Client: Which surface does this nanobody cover on its target, a DUF6879 domain-containing protein from Streptosporangiales?

Target: MSFEDLFGAAETEAVKFELRDAYLTSDPAYLGWLAGESVEKVSAGYEDWTSLVSATVARGVRVRRVRVVSEPVSEYVRFEHAMTPTVNLSGGEEIRWLSRSNARDLLIPAVDVWIVDGETALFLYFSGDGDLVGSDTVTDQAMIGPIVKVFSTAWERAIPHEEFKV

Starting nanobody: DVQLVESGGGLVQPGGSLRLSCAASGFNFGFNEQGWFRQAPGKEREFIGAIYLKTGSAFYAVSEKGRFTISRDNSKNTLYLQMNSLRPEDTAVYYCAAIPRNHAPWFQPMYWGQGTLVTVSS

Predicted structure:
């Protein structure tokens, strides 16, 4: 299932647990940012995401993301933080940051996941090196229900992007 | 099948030039970005630079110091790397890479070519 299909089917909300301190470190956008390129220039490759989320939010769907990070934050997380206003917030995505140490009492899923309308989960599988190597779409409510509950708790505890310092 | 095929590698003397090509074929979707990487024996893969297909803007790793130029011929669906003033430390396998158009920042598949060997004789 593509993100276009997943978000196109969304009627009320889409929520994400983002759990890694680094993803695609070979991404030219990240490597360009490390080389001193501006956020404006390197964000051009993410316009399709911003547009998809903007269209989804315009239909009345609330899109939220909790980024669970280790502190001190990785250089990749600094890149994500710098990119967030242009790539995510401008499209209407709501972003909050949660220190991994402040999440130790939560039963957060081990795998990155989008949940749409509390009913459909897209699990995203990453290699140890941060490459996306697979995904599964799941509708098992016994699996999804607990994740939705812990997302609500994590969201309330997490720090809004504008207040999270890197 | 999506394929990226590098060519133009070979043996060159220090101070010489080479132009590498990367032909993309077998695709039924577009790319957002294409770029060049290299890997010298016993070293980590190193970013050289990339080009955004939508704008045609290229950018480079700081270490390249202006010796390398990336360009693209859209009519041939081919990416180029012009390398000038070559040095023995430029000896490496050079890889073409592409990021398809998709809507998932931070974690998107990259396609890689098989590489072309450049040897700069000392």
């Amino acid at each position: 299932m593509s993100f276009e299909d997943l978000f196109g089917a969304a009627e009320t909300e889409a929520v994400k647990f983002e759990l890694r301190d680094a993803y695609l470190t070979s991404d030219p956008a990240y490597l360009g940012w490390l080389a001193g390129e501006s956020v404006e220039k390197v964000s051009a490759g993410y316009e399709d995401w911003t547009s998809l989320v903007s269209a989804t939010v315009a239909r009345g769907v609330r899109v939220r993301r909790v980024r669970v990070v280790s502190e001190p934050v990785s250089e990749y997380v600094r890149f994500e933080h710098a990119m967030t206003p242009t790539v995510n917030l401008s499209g209407g995505e709501e972003i909050r940051w949660l220190s991994r140490s402040n999440a130790r009492d939560l039963l957060i899923p081990a795998v990155d996941v989008w949940i749409v309308d509390g009913e459909t989960a897209l699990f995203l599988y990453f290699s140890g090196d941060g490459d996306l190597v697979g995904s599964d779409t799941v509708t098992d409510q016994a699996m999804i229900g607990p994740i939705v509950k812990v997302f609500s708790t994590a969201w309330e505890r997490a720090i809004p992007h504008e207040e999270f310092k890197v | 099948d999506v394929q990226l095929v590098e060519s133009g590698g070979g043996l060159v003397q220090p101070g010489g030039s080479l132009r590498l090509s990367c032909a993309a074929s077998g695709f039924n979707f577009g790319f957002n970005e294409q770029g060049w990487f290299r890997q010298a024996p016993g070293k980590e893969r190193e970013f050289i630079g990339a080009i955004y297909l939508k704008t045609g803007s290229a950018f480079y790793a700081v270490s390249e110091k202006g010796r390398f130029t990336i360009s693209r011929d859209n009519s041939k669906n081919t990416l180029y790397l012009q390398m000038n003033s070559l040095r023995p430390e430029d000896t490496a396998v050079y890889y073409c890479a592409a990021i398809p158009r998709n809507h998932a920042p931070w974690f998107q598949p990259m396609y890689w070519g098989q590489g072309t060997l450049v040897t700069v004789s000392s």

Consultant: A largely helical one. CDR1, CDR2 and the framework cover the area around target Pro28 and Gly45, while CDR3 reaches an aromatic patch including target Tyr46, Phe79 and Phe126. Numbering is sequential along each chain, not by an antibody scheme. All structures and binding effects here are predictions, not experimental findings. Each variant is compared with its parent, the best design so far.

Client: Rate K54H/I99K/A104D/W106Y as positive, negative, or null for affinity.

Consultant: Null, by prediction. Binder Lys99 gains a salt bridge to target Asp27, and binder Asp104 pairs with target Lys16 and Arg65. However, that aspartate sits near target Glu18, and binder His54 has only a hydrogen bond to target Glu47 where lysine made a salt bridge. Gains and costs may cancel.

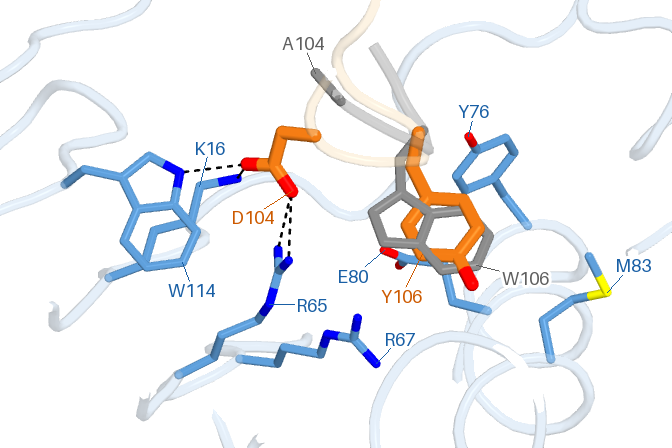
W106Y and A104D, old side chains gray and new ones orange, with target Lys16, Arg65, Tyr76 and Glu80 in blue. Throughout, dashed lines are the polar contacts of just the one model drawn; the text follows the consensus of the predictions, so the two can differ.

Client: What does N32T/A50K/F59N do to affinity?

Consultant: It is predicted to lower it sharply, leaving no reliable pose. In the parent, binder Ala50 and Phe59 both rest against target Pro28. Lysine may crowd that spot while asparagine removes aromatic surface, but their effects cannot be separated.

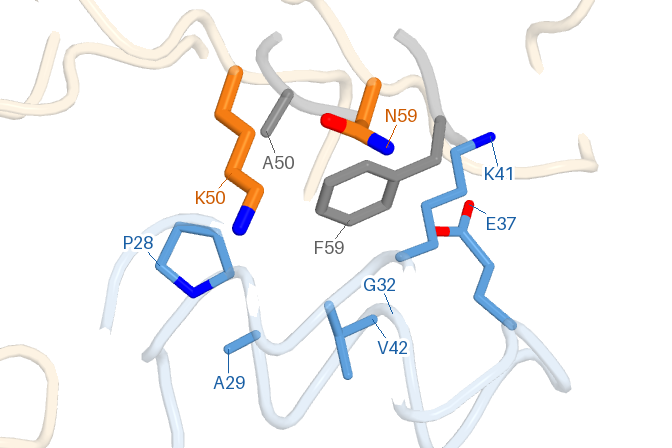
F59N and A50K with target Pro28, Gly32, Glu37 and Lys41.

Client: Does the E33Y variant retain, exceed, or fall short of the parent's binding?

Consultant: It is expected to retain it. Tyrosine removes a negative charge near target Asp27 and hydrogen-bonds to the backbone of target Val42 and Gly45. These attractive contacts bring no clear benefit, so the starting design remains the parent.

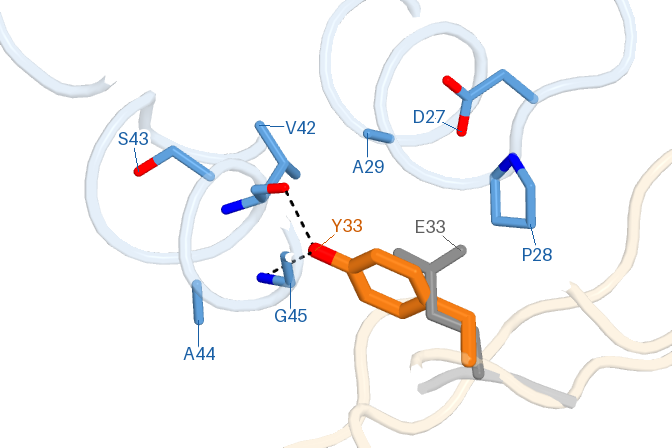
E33Y with target Asp27, Pro28, Val42 and Gly45.

Client: Is W106Y alone an upgrade or a downgrade for binding?

Consultant: A predicted upgrade, and it becomes the parent. The smaller ring trades target Tyr23 and Met83 for Tyr46, keeping Phe79, Glu80 and a backbone hydrogen bond to Tyr76. Tyrosine may fit this aromatic patch more comfortably than tryptophan.

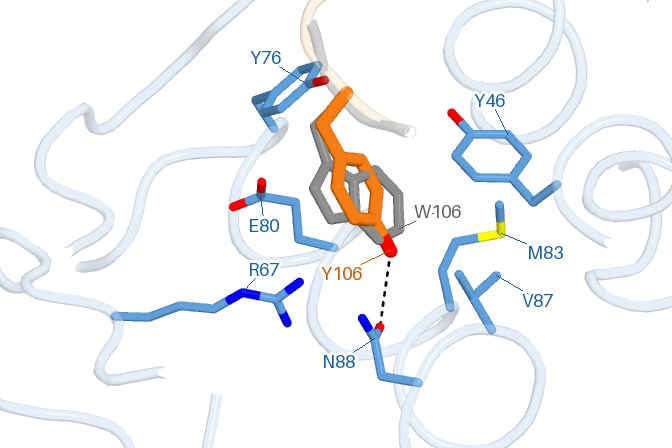
W106Y with target Tyr46, Tyr76, Glu80 and Met83.

Client: Would N32S/E33Y/N102S/F107G bind less well than the parent?

Consultant: Yes, less well in the model. Binder Phe107 lies against target Phe3, Leu124, Phe126 and Leu132, a hydrophobic cluster that glycine only grazes. That loss plausibly outweighs new hydrogen bonds from binder Tyr33 and Ser102.

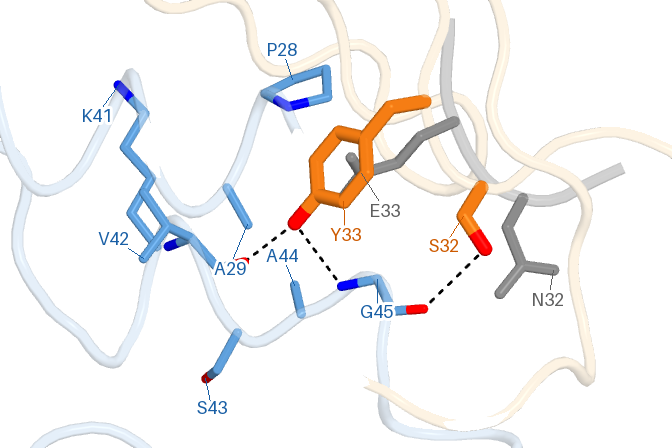
E33Y and N32S with target Pro28, Val42 and Gly45.

Client: How would you rate F59S/R101N/H103R/F107L for affinity?

Consultant: Strongly negative, by prediction, with no trustworthy pose to inspect. The substitutions remove aromatic rings from both main contact areas, along with binder Arg101, which pairs with target Asp27 in the parent. Any of these losses could contribute.

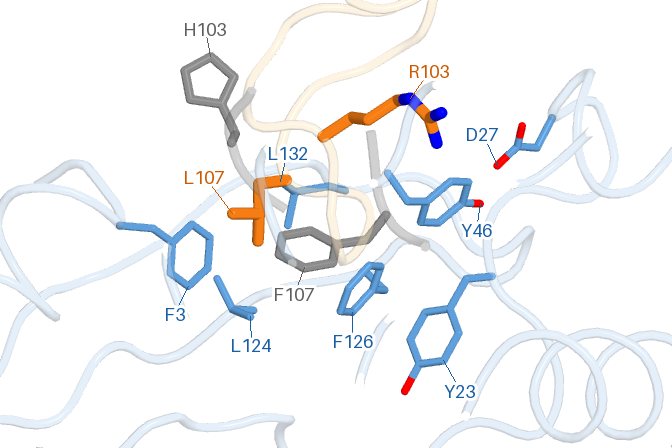
F107L and H103R laid onto the parent's pose, with target Phe3, Phe126 and Leu132.

Client: What does E33Y do to affinity now that the parent carries Tyr106?

Consultant: It lowers predicted affinity. Tyrosine again bonds to the backbone of target Val42 and Gly45, but binder Tyr52 loses target Glu47, and binder Arg101 switches its salt bridge from target Asp27 to Asp48. Accommodating the ring may cost its neighbours.

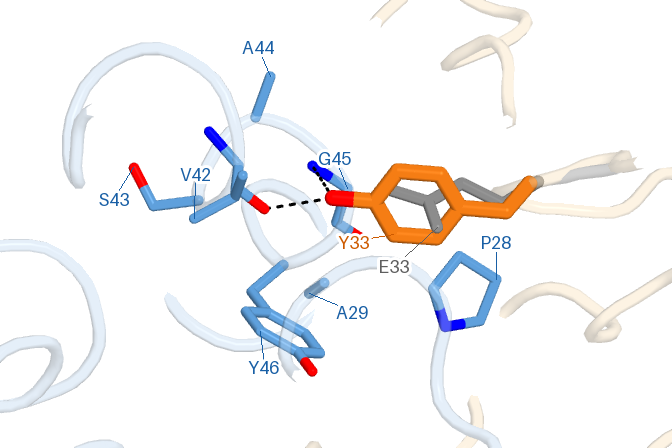
E33Y with target Pro28, Val42, Gly45 and Tyr46.

Client: Does E33Y/Y52A/H103F retain, exceed, or fall short of the parent's binding?

Consultant: It exceeds it in the prediction, and all three substitutions carry forward. Where glutamate only skimmed the surface, binder Tyr33 makes its backbone bonds and nestles against target Pro28, Ala29, Val42, Gly45 and Tyr46. Shrinking binder Tyr52 may let it settle there. Binder Phe103 has no consistent contact, though a contribution cannot be excluded.

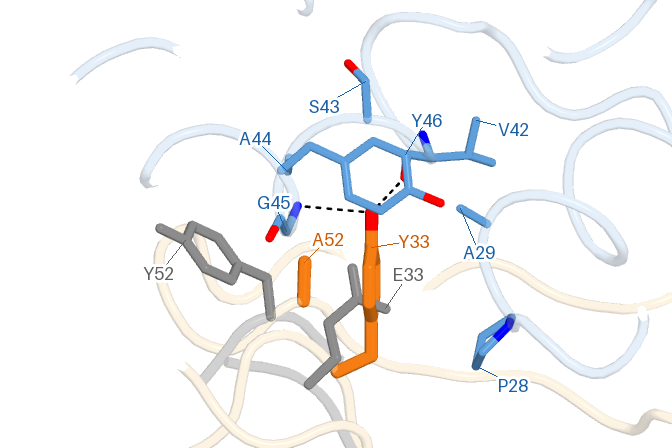
E33Y and Y52A with target Pro28, Ala29, Val42, Ala44 and Gly45.

Client: Is Q108A an upgrade or a downgrade?

Consultant: Neither; computed binding moves sideways, and the parent stays. Glutamine and alanine both merely brush target Leu24, suggesting a peripheral position. Binder Tyr106 loses backbone hydrogen bonds without evident cost.

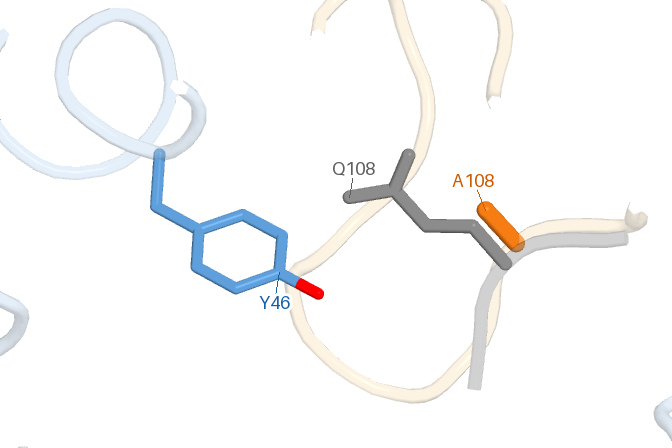
Q108A with target Tyr46.

Client: Would N32S/T55M/N102H/Q108A bind less well than the parent?

Consultant: No, it is predicted to bind better, and becomes the parent. Binder His102 hydrogen-bonds to target Glu4, where asparagine had no stable partner. Binder Ser32 keeps the bond to target Gly45, and binder Met55 stays against target Ala44. The histidine bond may help, but no variant isolates it.

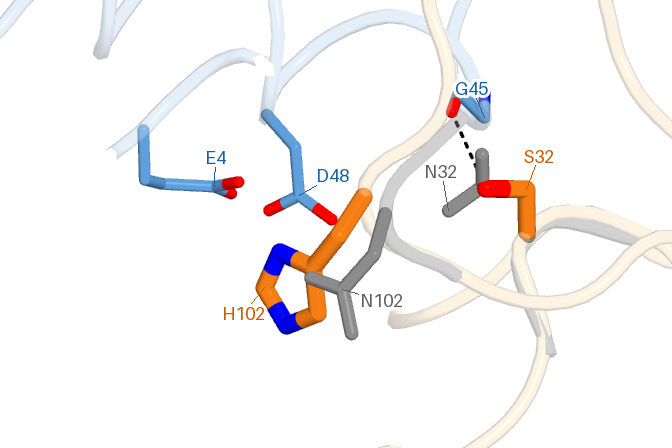
N32S and N102H with target Glu4, Gly45 and Asp48.

Client: Rate I99F/H102V/F107S as positive, negative, or null.

Consultant: Negative for expected affinity. Valine cannot hydrogen-bond to target Glu4, and serine gives up the ring packing against target Phe126. Binder Phe99 spreads across target Leu24, Asp27 and Pro28, apparently without compensating.

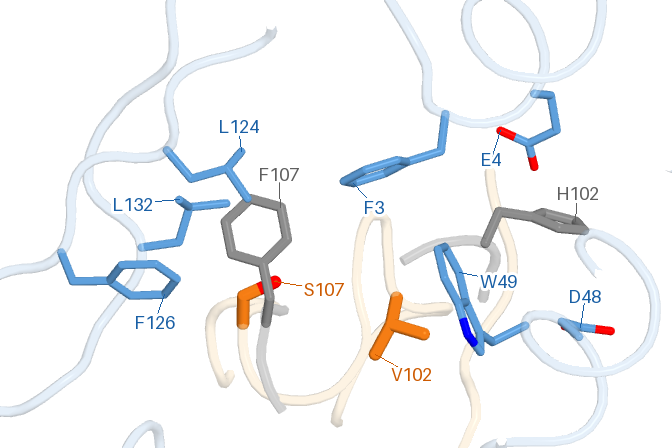
F107S and H102V with target Glu4, Trp49, Phe126 and Leu132.

Client: What does S32A do to affinity?

Consultant: Nothing meaningful; predicted affinity holds steady, and serine stays. Alanine still touches target Gly45 but loses the hydrogen bond. That bond may be dispensable, or offset by a salt bridge from binder Lys54 to target Glu47.

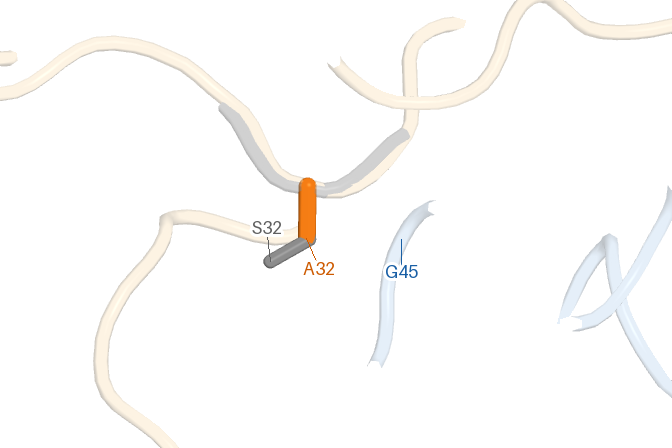
S32A with target Gly45.

Client: Does F59L/Y106I/A108V retain, exceed, or fall short of the parent's binding?

Consultant: It falls far short in the model. Binder Leu59 no longer reaches target Pro28 or Gly32. Binder Ile106 keeps target Tyr23 but loses Tyr46, Tyr76, Phe79 and Glu80. Branched aliphatic side chains seem unable to cover what the broad rings do.

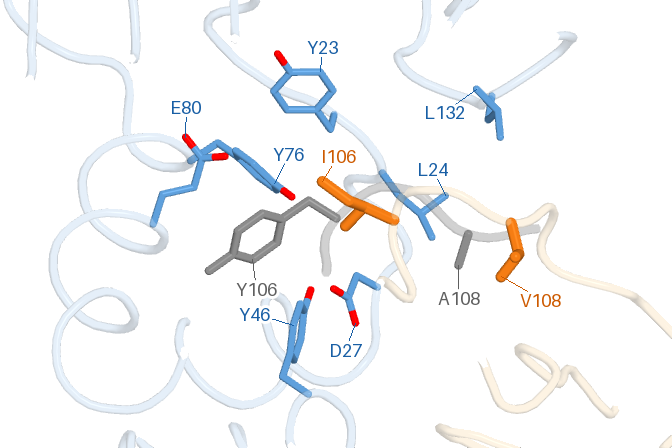
Y106I and A108V with target Tyr23, Tyr46, Tyr76 and Leu132.

Client: Is M55S/I99D/H102V/P109I an upgrade or a downgrade?

Consultant: A downgrade in predicted binding. Binder Asp99 loses isoleucine's contact with target Asp27, perhaps through charge repulsion. The hydrogen bond to target Glu4 and salt bridge to target Asp48 also disappear, and binder Ser55 scarcely reaches target Ala44. Binder position 109 makes no lasting contact either way.

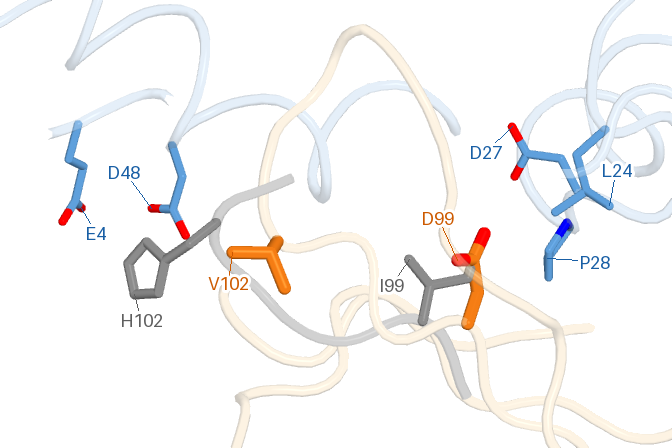
H102V and I99D with target Glu4, Asp27 and Asp48.

Client: Would A50K/A52M/I99M/F107L bind less well than the parent?

Consultant: Yes, far less well by prediction, and no dependable pose emerges. Binder Ala50 and Ala52 sit against target Pro28 and Ala44, respectively. Both variants containing A50K fare badly, which suggests crowding, although the same record of failure belongs to F107L and neither appears alone.

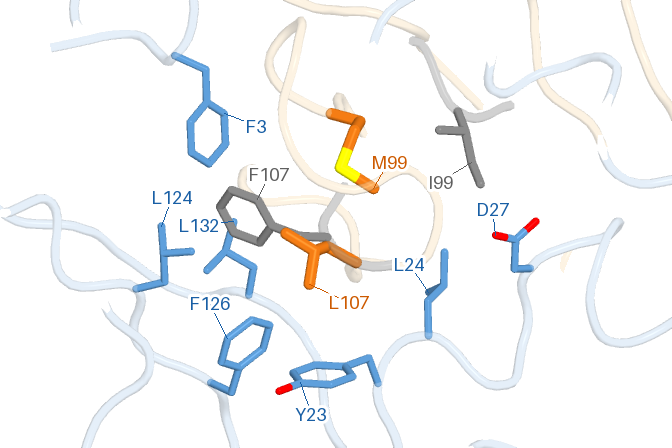
F107L and I99M with target Asp27, Phe126 and Leu132.

Client: How would you rate M55H for affinity?

Consultant: Null, as modelled, so methionine stays. Histidine only grazes target Ala44 and Glu47, which suggests that methionine's packing on that alanine matters little.

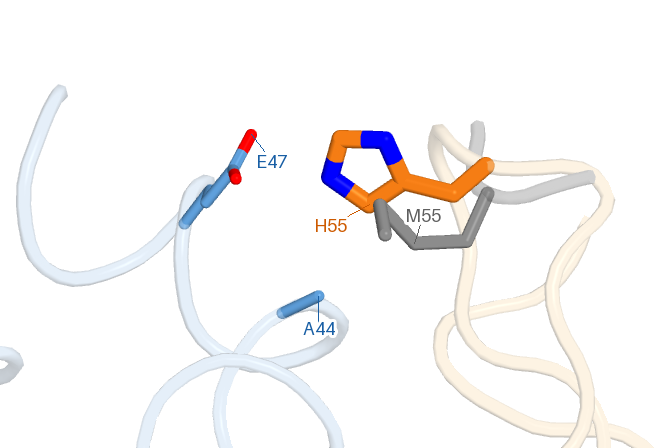
M55H with target Ala44 and Glu47.

Client: What does S32K/Y33R/F59L/R101H do to affinity?

Consultant: It greatly lowers computed affinity. Binder Lys32 and Arg33 lose the hydrogen bonds to target Gly45, and most of tyrosine's packing goes too. Binder Leu59 again misses target Pro28 and Gly32, while binder His101 offers target Asp48 a hydrogen bond instead of a salt bridge. The damage may be cumulative.

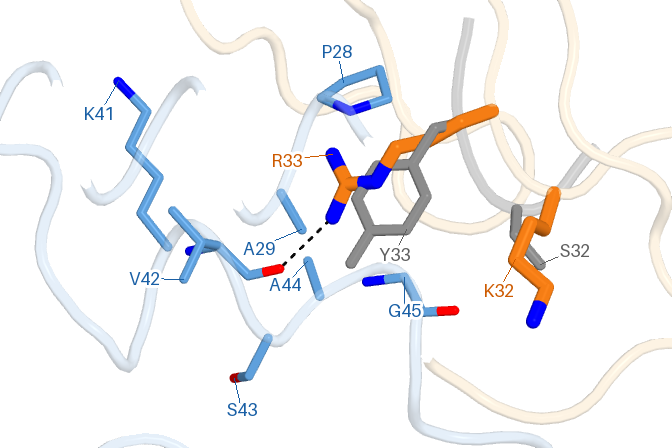
Y33R and S32K with target Pro28, Val42 and Gly45.

Client: Which design is best overall?

Consultant: The one carrying N32S/E33Y/Y52A/T55M/N102H/H103F/W106Y/Q108A. It is predicted to bind far better than the start, with a confidently modelled interface.

Final sequence: DVQLVESGGGLVQPGGSLRLSCAASGFNFGFSYQGWFRQAPGKEREFIGAIALKMGSAFYAVSEKGRFTISRDNSKNTLYLQMNSLRPEDTAVYYCAAIPRHFAPYFAPMYWGQGTLVTVSS

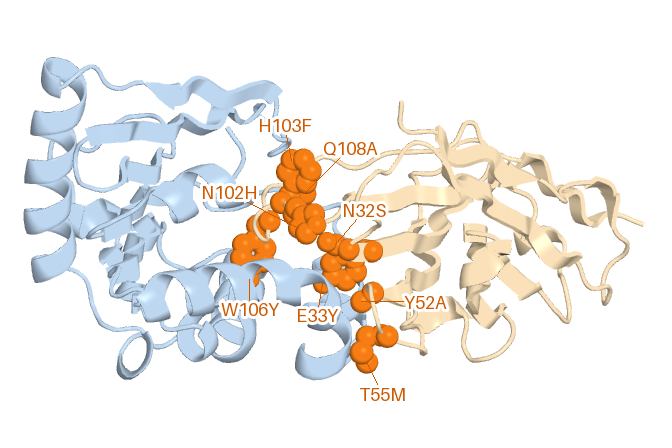
The final complex, target pale blue and binder pale orange, with side chains that differ from the start as orange spheres.

Client: What does this target want from a binder?

Consultant: The predictions favor aromatic rings at binder positions 59, 106 and 107: phenylalanine over target Pro28 and Gly32, tyrosine against target Tyr46 and Phe79, and phenylalanine on target Phe126. Only W106Y helps as a lone substitution. Binder Tyr33 suits the target backbone at Val42 and Gly45, but improves the design only together with Y52A/H103F.

They also favor binder Arg101 and His102 as partners for the acidic target Asp48 and Glu4, and a small residue at binder position 50, though that evidence comes from combined substitutions. Binder positions 32, 55 and 108 tolerate some change. Avoid replacing the key rings with aliphatic or small polar side chains, be wary of an acid facing target Asp27, and do not assume that extra salt bridges raise predicted affinity.